Side-chain changes in a minibinder against a carboxymuconolactone decarboxylase-like protein

The starting design is a 94-residue minibinder that lays its second and third helices against a helical surface of the target, a bacterial carboxymuconolactone decarboxylase-like domain-containing protein. All structures and binding outcomes described here come from computation, and none has been measured.

Target sequence: MKKKSGLPFSYNRFQEEFPEIEKQYDQLARKCHASGPLNEKTRRLIKLGMAIGSNSEGAIKSHTRRALALGITPKEIRHAVLLGLTTIGFPKMVAALNWAHEALEEGPIKHQRGD

Starting binder sequence: SEEEEEIAKEMLKLADEIEEILKEIEEYLNKVKKMPEEEKEELRNAVKMLRNYVKSIREYPKGKFTKENLESAKAFKLIAELMLEFVKEQKKND

Modelled complex:
Amino acid sequence: MKKKSGLPFSYNRFQEEFPEIEKQYDQLARKCHASGPLNEKTRRLIKLGMAIGSNSEGAIKSHTRRALALGITPKEIRHAVLLGLTTIGFPKMVAALNWAHEALEEGPIKHQRGD
Amino acid sequence: SEEEEEIAKEMLKLADEIEEILKEIEEYLNKVKKMPEEEKEELRNAVKMLRNYVKSIREYPKGKFTKENLESAKAFKLIAELMLEFVKEQKKND
Repeated sequence: MKKKSGLPFSYNRFQEEFPEIEKQYDQLARKCHASGPLNEKTRRLIKLGMAIGSNSEGAIKSHTRRALALGITPKEIRHAVLLGLTTIGFPKMVAALNWAHEALEEGPIKHQRGD
Repeated sequence: SEEEEEIAKEMLKLADEIEEILKEIEEYLNKVKKMPEEEKEELRNAVKMLRNYVKSIREYPKGKFTKENLESAKAFKLIAELMLEFVKEQKKND
């Protein structure tokens, strides 16, 4: 049985099959984080907002758990989801809240990644 | 413990309150005339997702509810309330 790192299942398969490509994307993500003035909490909330806007279950769960690992509170995470209402509409926002809720129950991610 | 029982009681009360809001949303969706049927169906699917959440509360072990679970339920209730307000406003525009 393979252990998961807390990353989405499809990302773990990508990492296993294409490790050199994953490494280069990870490095790009780290440079994106490092190349501007926004502090880490702000950047993590923006990444969570992008995940909410994409309506991707894996991205929302992953970025929720990464936010928790930085000490961003569940109340702040739920507020980020609510802000999406007028951008993505009620059905997608309800799905996002449910996925964020599931990720909150899983707890903080054990290993931060570049993205 | 007594705190765990109080949290569970409040969780189940919130589940009932959410369900009542969902019933009212459905009643308004059946009455609103100018909303496109595709949009109505999307909102009905959102109601179904919220009902699944309510079901999850009712099936959850009562001693395992936490205060954070309570705050999450309040967030789901707020969403249901905003949705109800939205469909009521759409009915007024008929």

On binder helix 2, Glu42, Leu43 and Ala46 gather around target Pro91. Binder Ala46, Met49 and Leu50 cover target Val94, with Met49 also touching target Ala95, and binder Tyr53 rests against target His101. On helix 3, binder Leu82, Met83 and Phe86 surround target Phe90, binder Ile79 meets target Met93, and binder Phe76 lies across target Leu97, Asn98 and His101. Binder Glu68 touches target Pro74 and forms a salt bridge with target Arg78. Each variant carries one binder mutation and is compared with the running best, initially this design.

1. In silico, I79F should sharply lower affinity for the target. Binder Ile79 sits against target Met93, whereas the phenylalanine variant has no reliable bound pose. A rigid aromatic ring may be too bulky for this part of the interface, although no new contacts are available to confirm a clash. The starting design remains the running best.

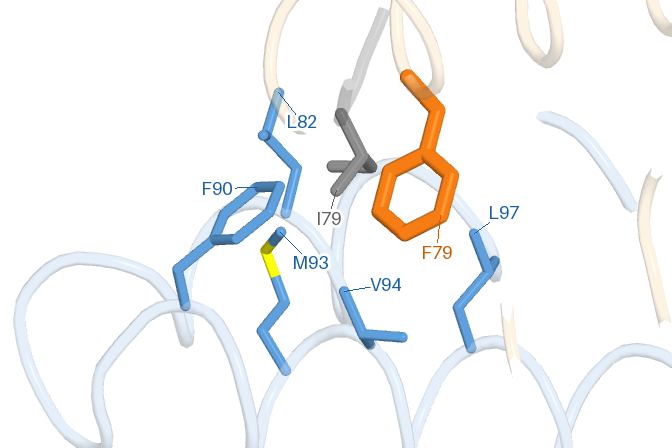
The I79F site, with the old side chain in gray, the new one in orange, and target Leu82, Phe90, Met93, Val94 and Leu97 in blue. Here and below, any dashes link polar atoms that lie close in one sampled model; the text goes by what most predictions agree on, which may be fewer bonds.

2. The I79E variant's predicted engagement with the target fades greatly. The hydrocarbon that touches target Met93 gives way to a carboxylate, and again the complex cannot be placed with confidence. Burying a charge among nonpolar groups means stripping it of water with little in return, which plausibly accounts for the loss. Ile79 stays.

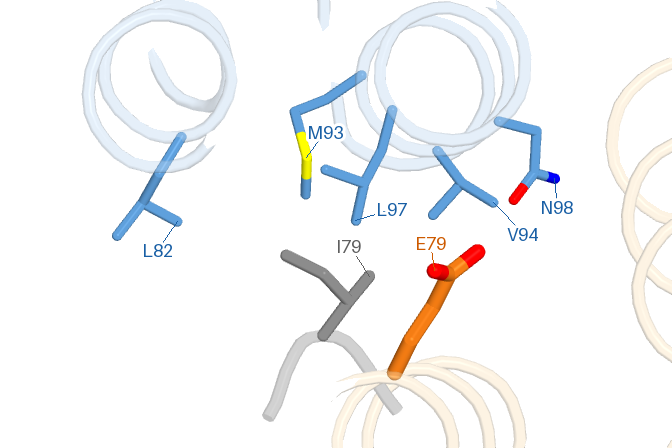
The I79E site with target Leu82, Met93, Val94, Leu97 and Asn98.

3. The computed outcome of E42Y is a severely destabilized complex. Binder Glu42 lies against target Pro91 on helix 2. Tyrosine often stacks well on proline, but this variant yields no dependable pose, so the contacts cannot show what goes amiss. The mutation is dropped.

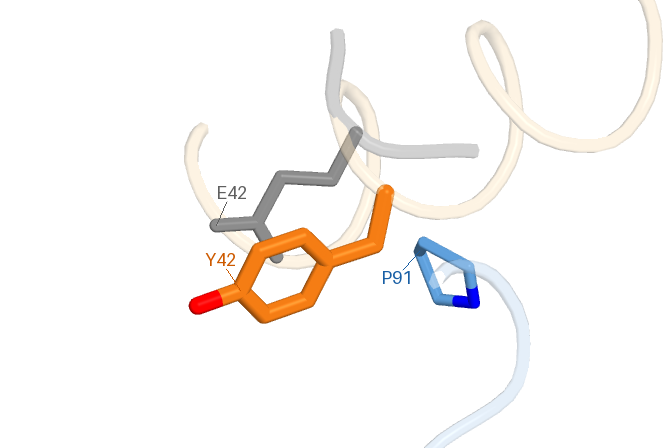
E42Y near target Pro91, with the variant overlaid on the earlier design's pose.

4. In silico, Y60R should raise affinity for the target. Tyr60, in a binder loop, makes no lasting contact with the target, whereas Arg60 forms a salt bridge with target Glu105. The long, positively charged side chain appears to extend the interface without giving up an existing interaction. This variant becomes the running best.

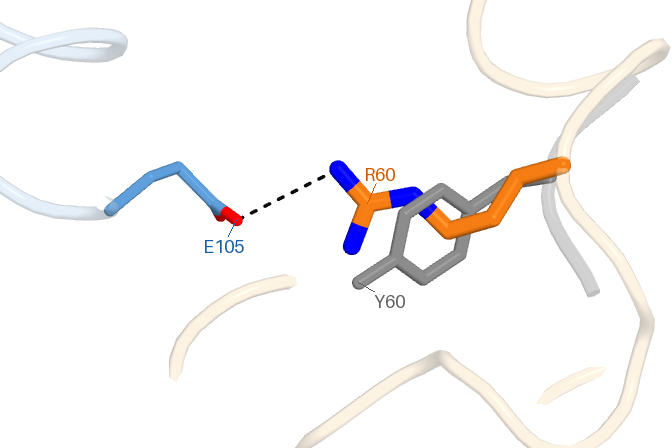
The Y60R site with target Glu105.

5. The E68Q variant's modelled engagement with the target likely weakens. Binder Gln68 still touches target Pro74, but the salt bridge to target Arg78 becomes a hydrogen bond. Because glutamine is close to glutamate in size and shape, the comparison suggests that the negative charge itself matters. Glu68 is retained.

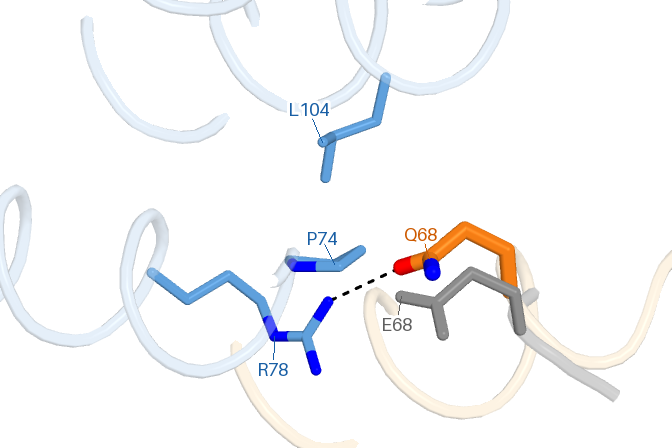
The E68Q site with target Pro74, Arg78 and Leu104.

6. As modelled, A46V destabilizes the complex. In the running best, binder Ala46 touches target Pro91. Valine keeps that contact and also reaches target Val94, but binder Met49 loses its own contact with Val94. The branched side chain may be crowding a neighbour one helical turn away, and valine also favors helices less than alanine does. Ala46 stays.

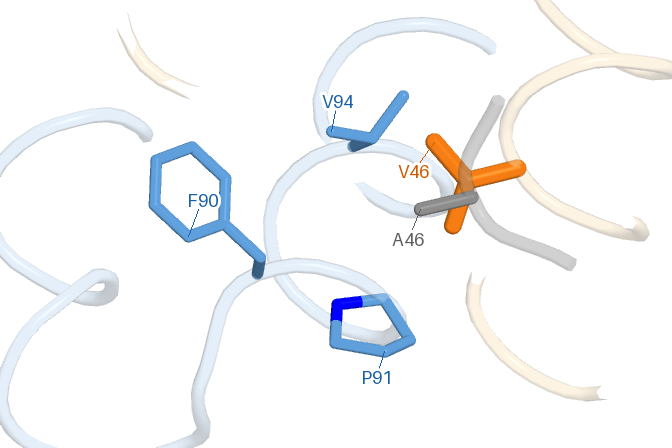
The A46V site with target Phe90, Pro91 and Val94.

7. In silico, E42I should lower affinity considerably. Binder Glu42 only grazes target Pro91 in the running best, and with isoleucine no trustworthy pose emerges. The contacts leave the cause open, but as with tyrosine, a more hydrophobic side chain is evidently not enough at this position. The running best is unchanged.

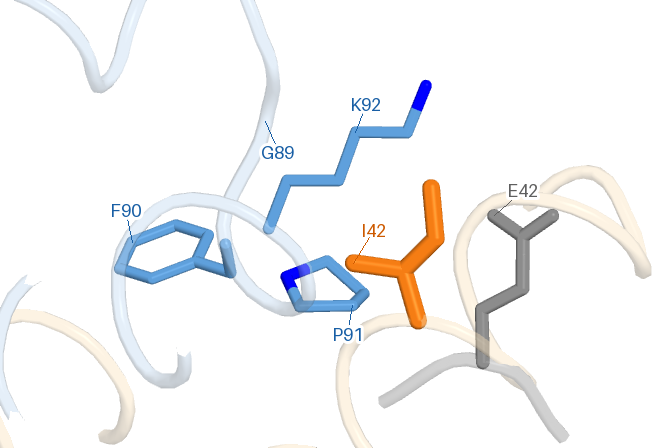
E42I near target Gly89, Phe90, Pro91 and Lys92, with the variant overlaid on the earlier design's pose.

8. The E68R variant's engagement with the target is expected to fall steeply. Binder Arg68 keeps the contact with target Pro74 and donates a hydrogen bond to the backbone of target Leu104, but the salt bridge with target Arg78 is gone. Removing the charge with glutamine is costly and reversing it is costlier, as would follow if Arg78 attracts an acid and repels a base. Glu68 is again kept.

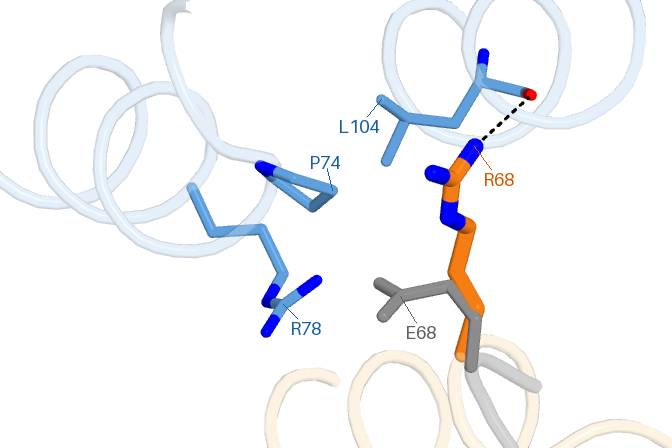
The E68R site with target Pro74, Arg78 and Leu104.

9. The predicted outcome of M49I is a more stable complex. Binder Met49 touches target Pro91, Val94 and Ala95 in the running best. Isoleucine keeps Val94 and Ala95 and exchanges Pro91 for target Asn98. Elsewhere, binder Ala46 loses target Pro91 and binder Phe76 loses target Asn98. The contacts are thus redistributed and do not by themselves explain the gain, though a compact, less flexible side chain may fit more snugly and give up less freedom on binding. M49I joins Y60R in the running best.

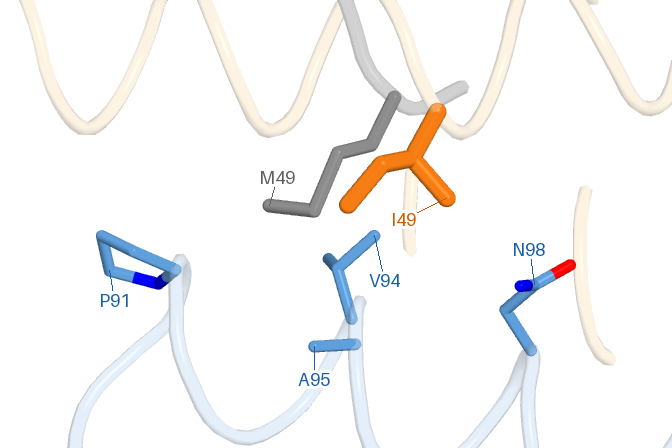
The M49I site with target Pro91, Val94, Ala95 and Asn98.

10. In silico, I79M should leave affinity about the same. Binder Ile79 now touches target Met93 and Leu97. Methionine adds target Phe90 and Val94, and binder Phe76 regains target Asn98. A flexible nonpolar chain seems to adapt where the ring and the charge do not, but the cost of ordering it may cancel the wider contact. Ile79 remains in place.

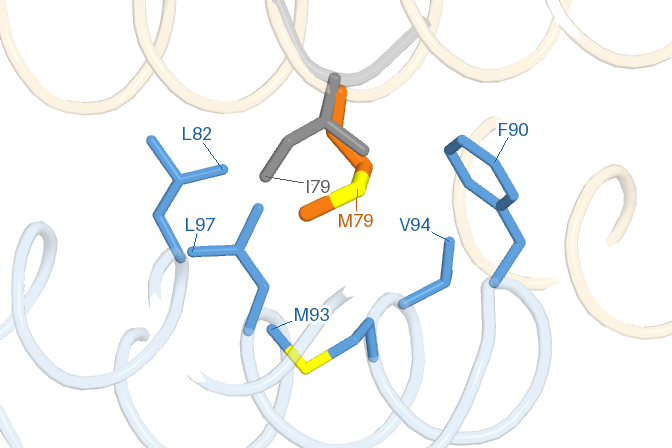
The I79M site with target Leu82, Phe90, Met93, Val94 and Leu97.

11. The E42P variant's computed engagement with the target likely declines. Binder Pro42 touches target Pro91 just as glutamate does, so the contacts offer no explanation. Proline lacks the backbone amide hydrogen used in helical hydrogen bonding and may disturb helix 2. It is not carried forward.

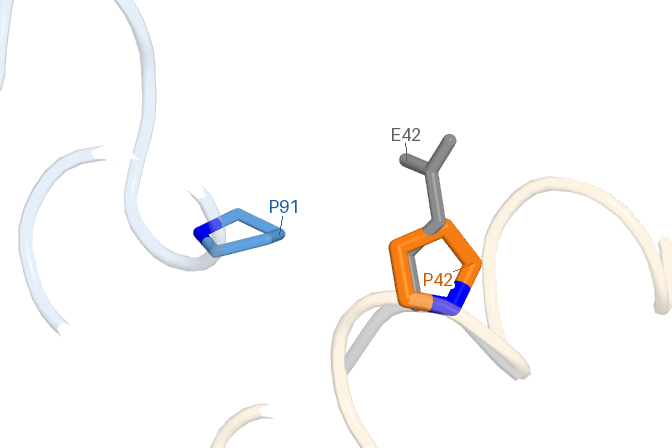
The E42P site with target Pro91.

12. According to the prediction, A75V leaves the complex essentially unchanged. Binder Ala75, on helix 3, scarcely reaches target Arg78. Valine makes firmer contact with it and touches target Leu97, while binder Ser72 also comes against Arg78. The position apparently has room for a larger side chain, but these additions bring no clear benefit, and the running best keeps alanine.

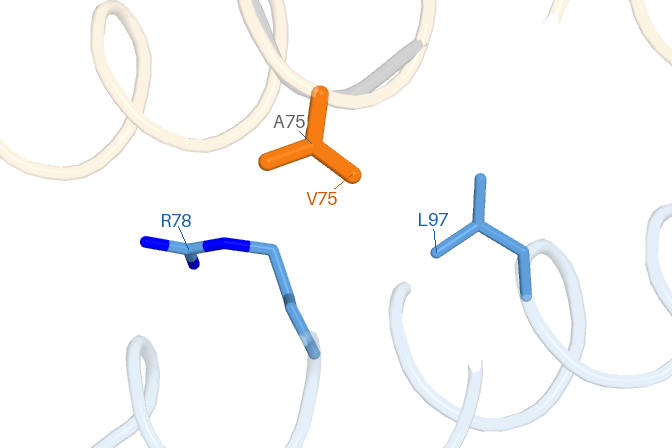
The A75V site with target Arg78 and Leu97.

13. In silico, E42M should have little effect on affinity. Binder Met42 preserves the contact with target Pro91, which suggests that the charge of glutamate is dispensable here. Both residues are flexible, unbranched near the backbone and comfortable in helices, a combination that tyrosine, isoleucine and proline lack. With nothing gained, Glu42 stays.

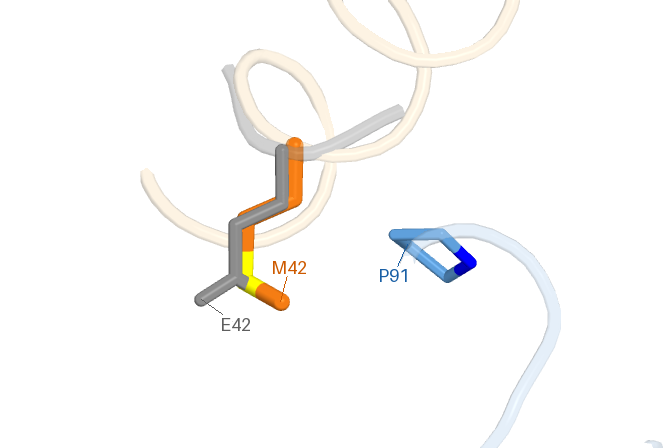
The E42M site with target Pro91.

14. The E71R variant's predicted engagement with the target diminishes. Binder Glu71 and its replacement both merely brush target Arg78, so direct contacts do not account for the difference. Charges act over a distance, however, and turning an acid into a base near Arg78 probably adds repulsion, as inferred at binder position 68. Glu71 is retained.

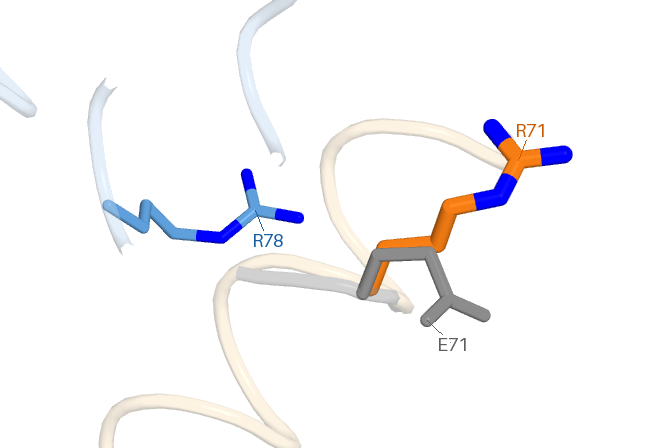
The E71R site with target Arg78.

15. The modelled outcome of L50R is a greatly destabilized complex. Binder Leu50 helps to cover target Val94, and the arginine variant finds no convincing pose. A long, charged side chain is presumably hard to accommodate against this nonpolar surface, much as glutamate is at binder position 79. Leu50 stays.

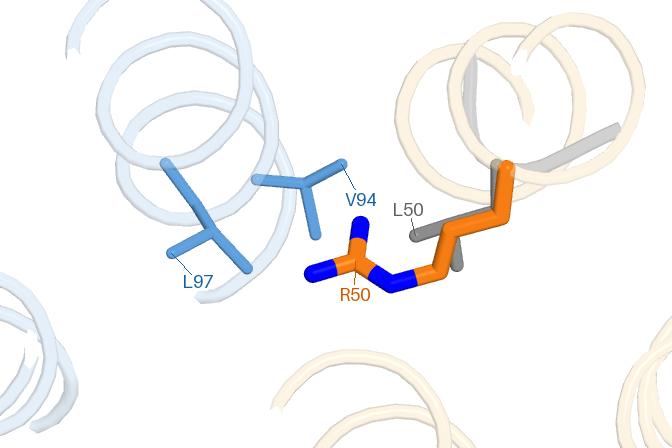
L50R near target Val94 and Leu97, with the variant overlaid on the earlier design's pose.

16. In silico, A75F should raise affinity for the target. Where binder Ala75 hardly meets target Arg78, phenylalanine lies against target Arg78, Leu82 and Leu97. Valine at this position does not reach target Leu82 and brings no clear gain, so the benefit probably comes from a ring large enough to span the two leucines and the side of the arginine. A75F is carried forward.

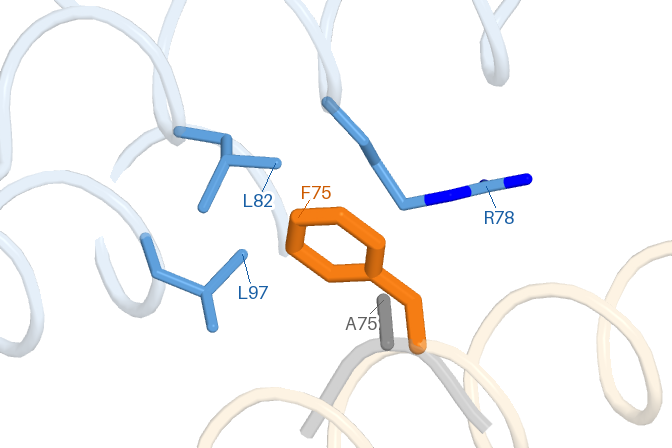
The A75F site with target Arg78, Leu82 and Leu97.

The best design overall combines Y60R, M49I and A75F. It is predicted to bind far better than the starting design, and its interface is modelled with confidence. That interface also includes hydrogen bonds from binder Asn69 to target Glu105 and from binder Ser72 to target His101, neither of which is tested by mutating those residues.

Final binder sequence: SEEEEEIAKEMLKLADEIEEILKEIEEYLNKVKKMPEEEKEELRNAVKILRNYVKSIRERPKGKFTKENLESAKFFKLIAELMLEFVKEQKKND

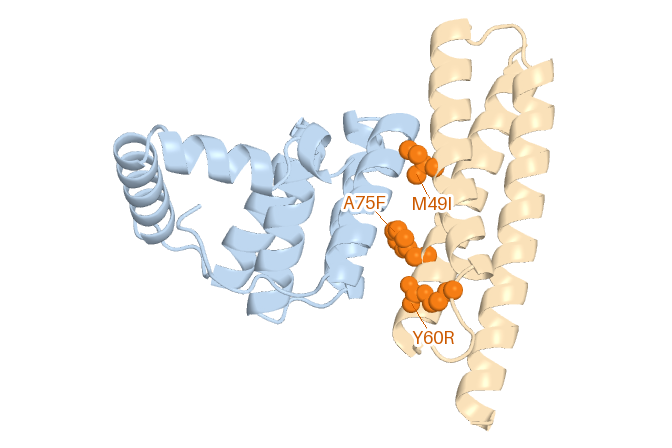
The whole final complex, with the target in pale blue, the binder in pale orange, and the side chains that differ from the start as orange spheres.

For this target, the predictions favor a closely fitted nonpolar centre flanked by complementary charges. Target Val94 and its neighbours are best served by a small Ala46, a compact Ile49 and a nonpolar Leu50 on the binder. Target Met93 and Leu97 accept isoleucine or methionine at binder position 79, while position 75 benefits from phenylalanine reaching target Leu82. Binder Leu82, Met83 and Phe86 around target Phe90, Leu43 at target Pro91, and Tyr53 and Phe76 at target His101 complete the modelled packing, though their contributions are untested. At the margins, the predictions favor an acidic binder residue 68 facing target Arg78, an arginine at binder position 60 facing target Glu105, and flexible glutamate or methionine at binder position 42. They disfavor charged residues at binder positions 50 and 79, arginine at 68 or 71, phenylalanine at 79, valine at 46, and tyrosine, isoleucine or proline at 42.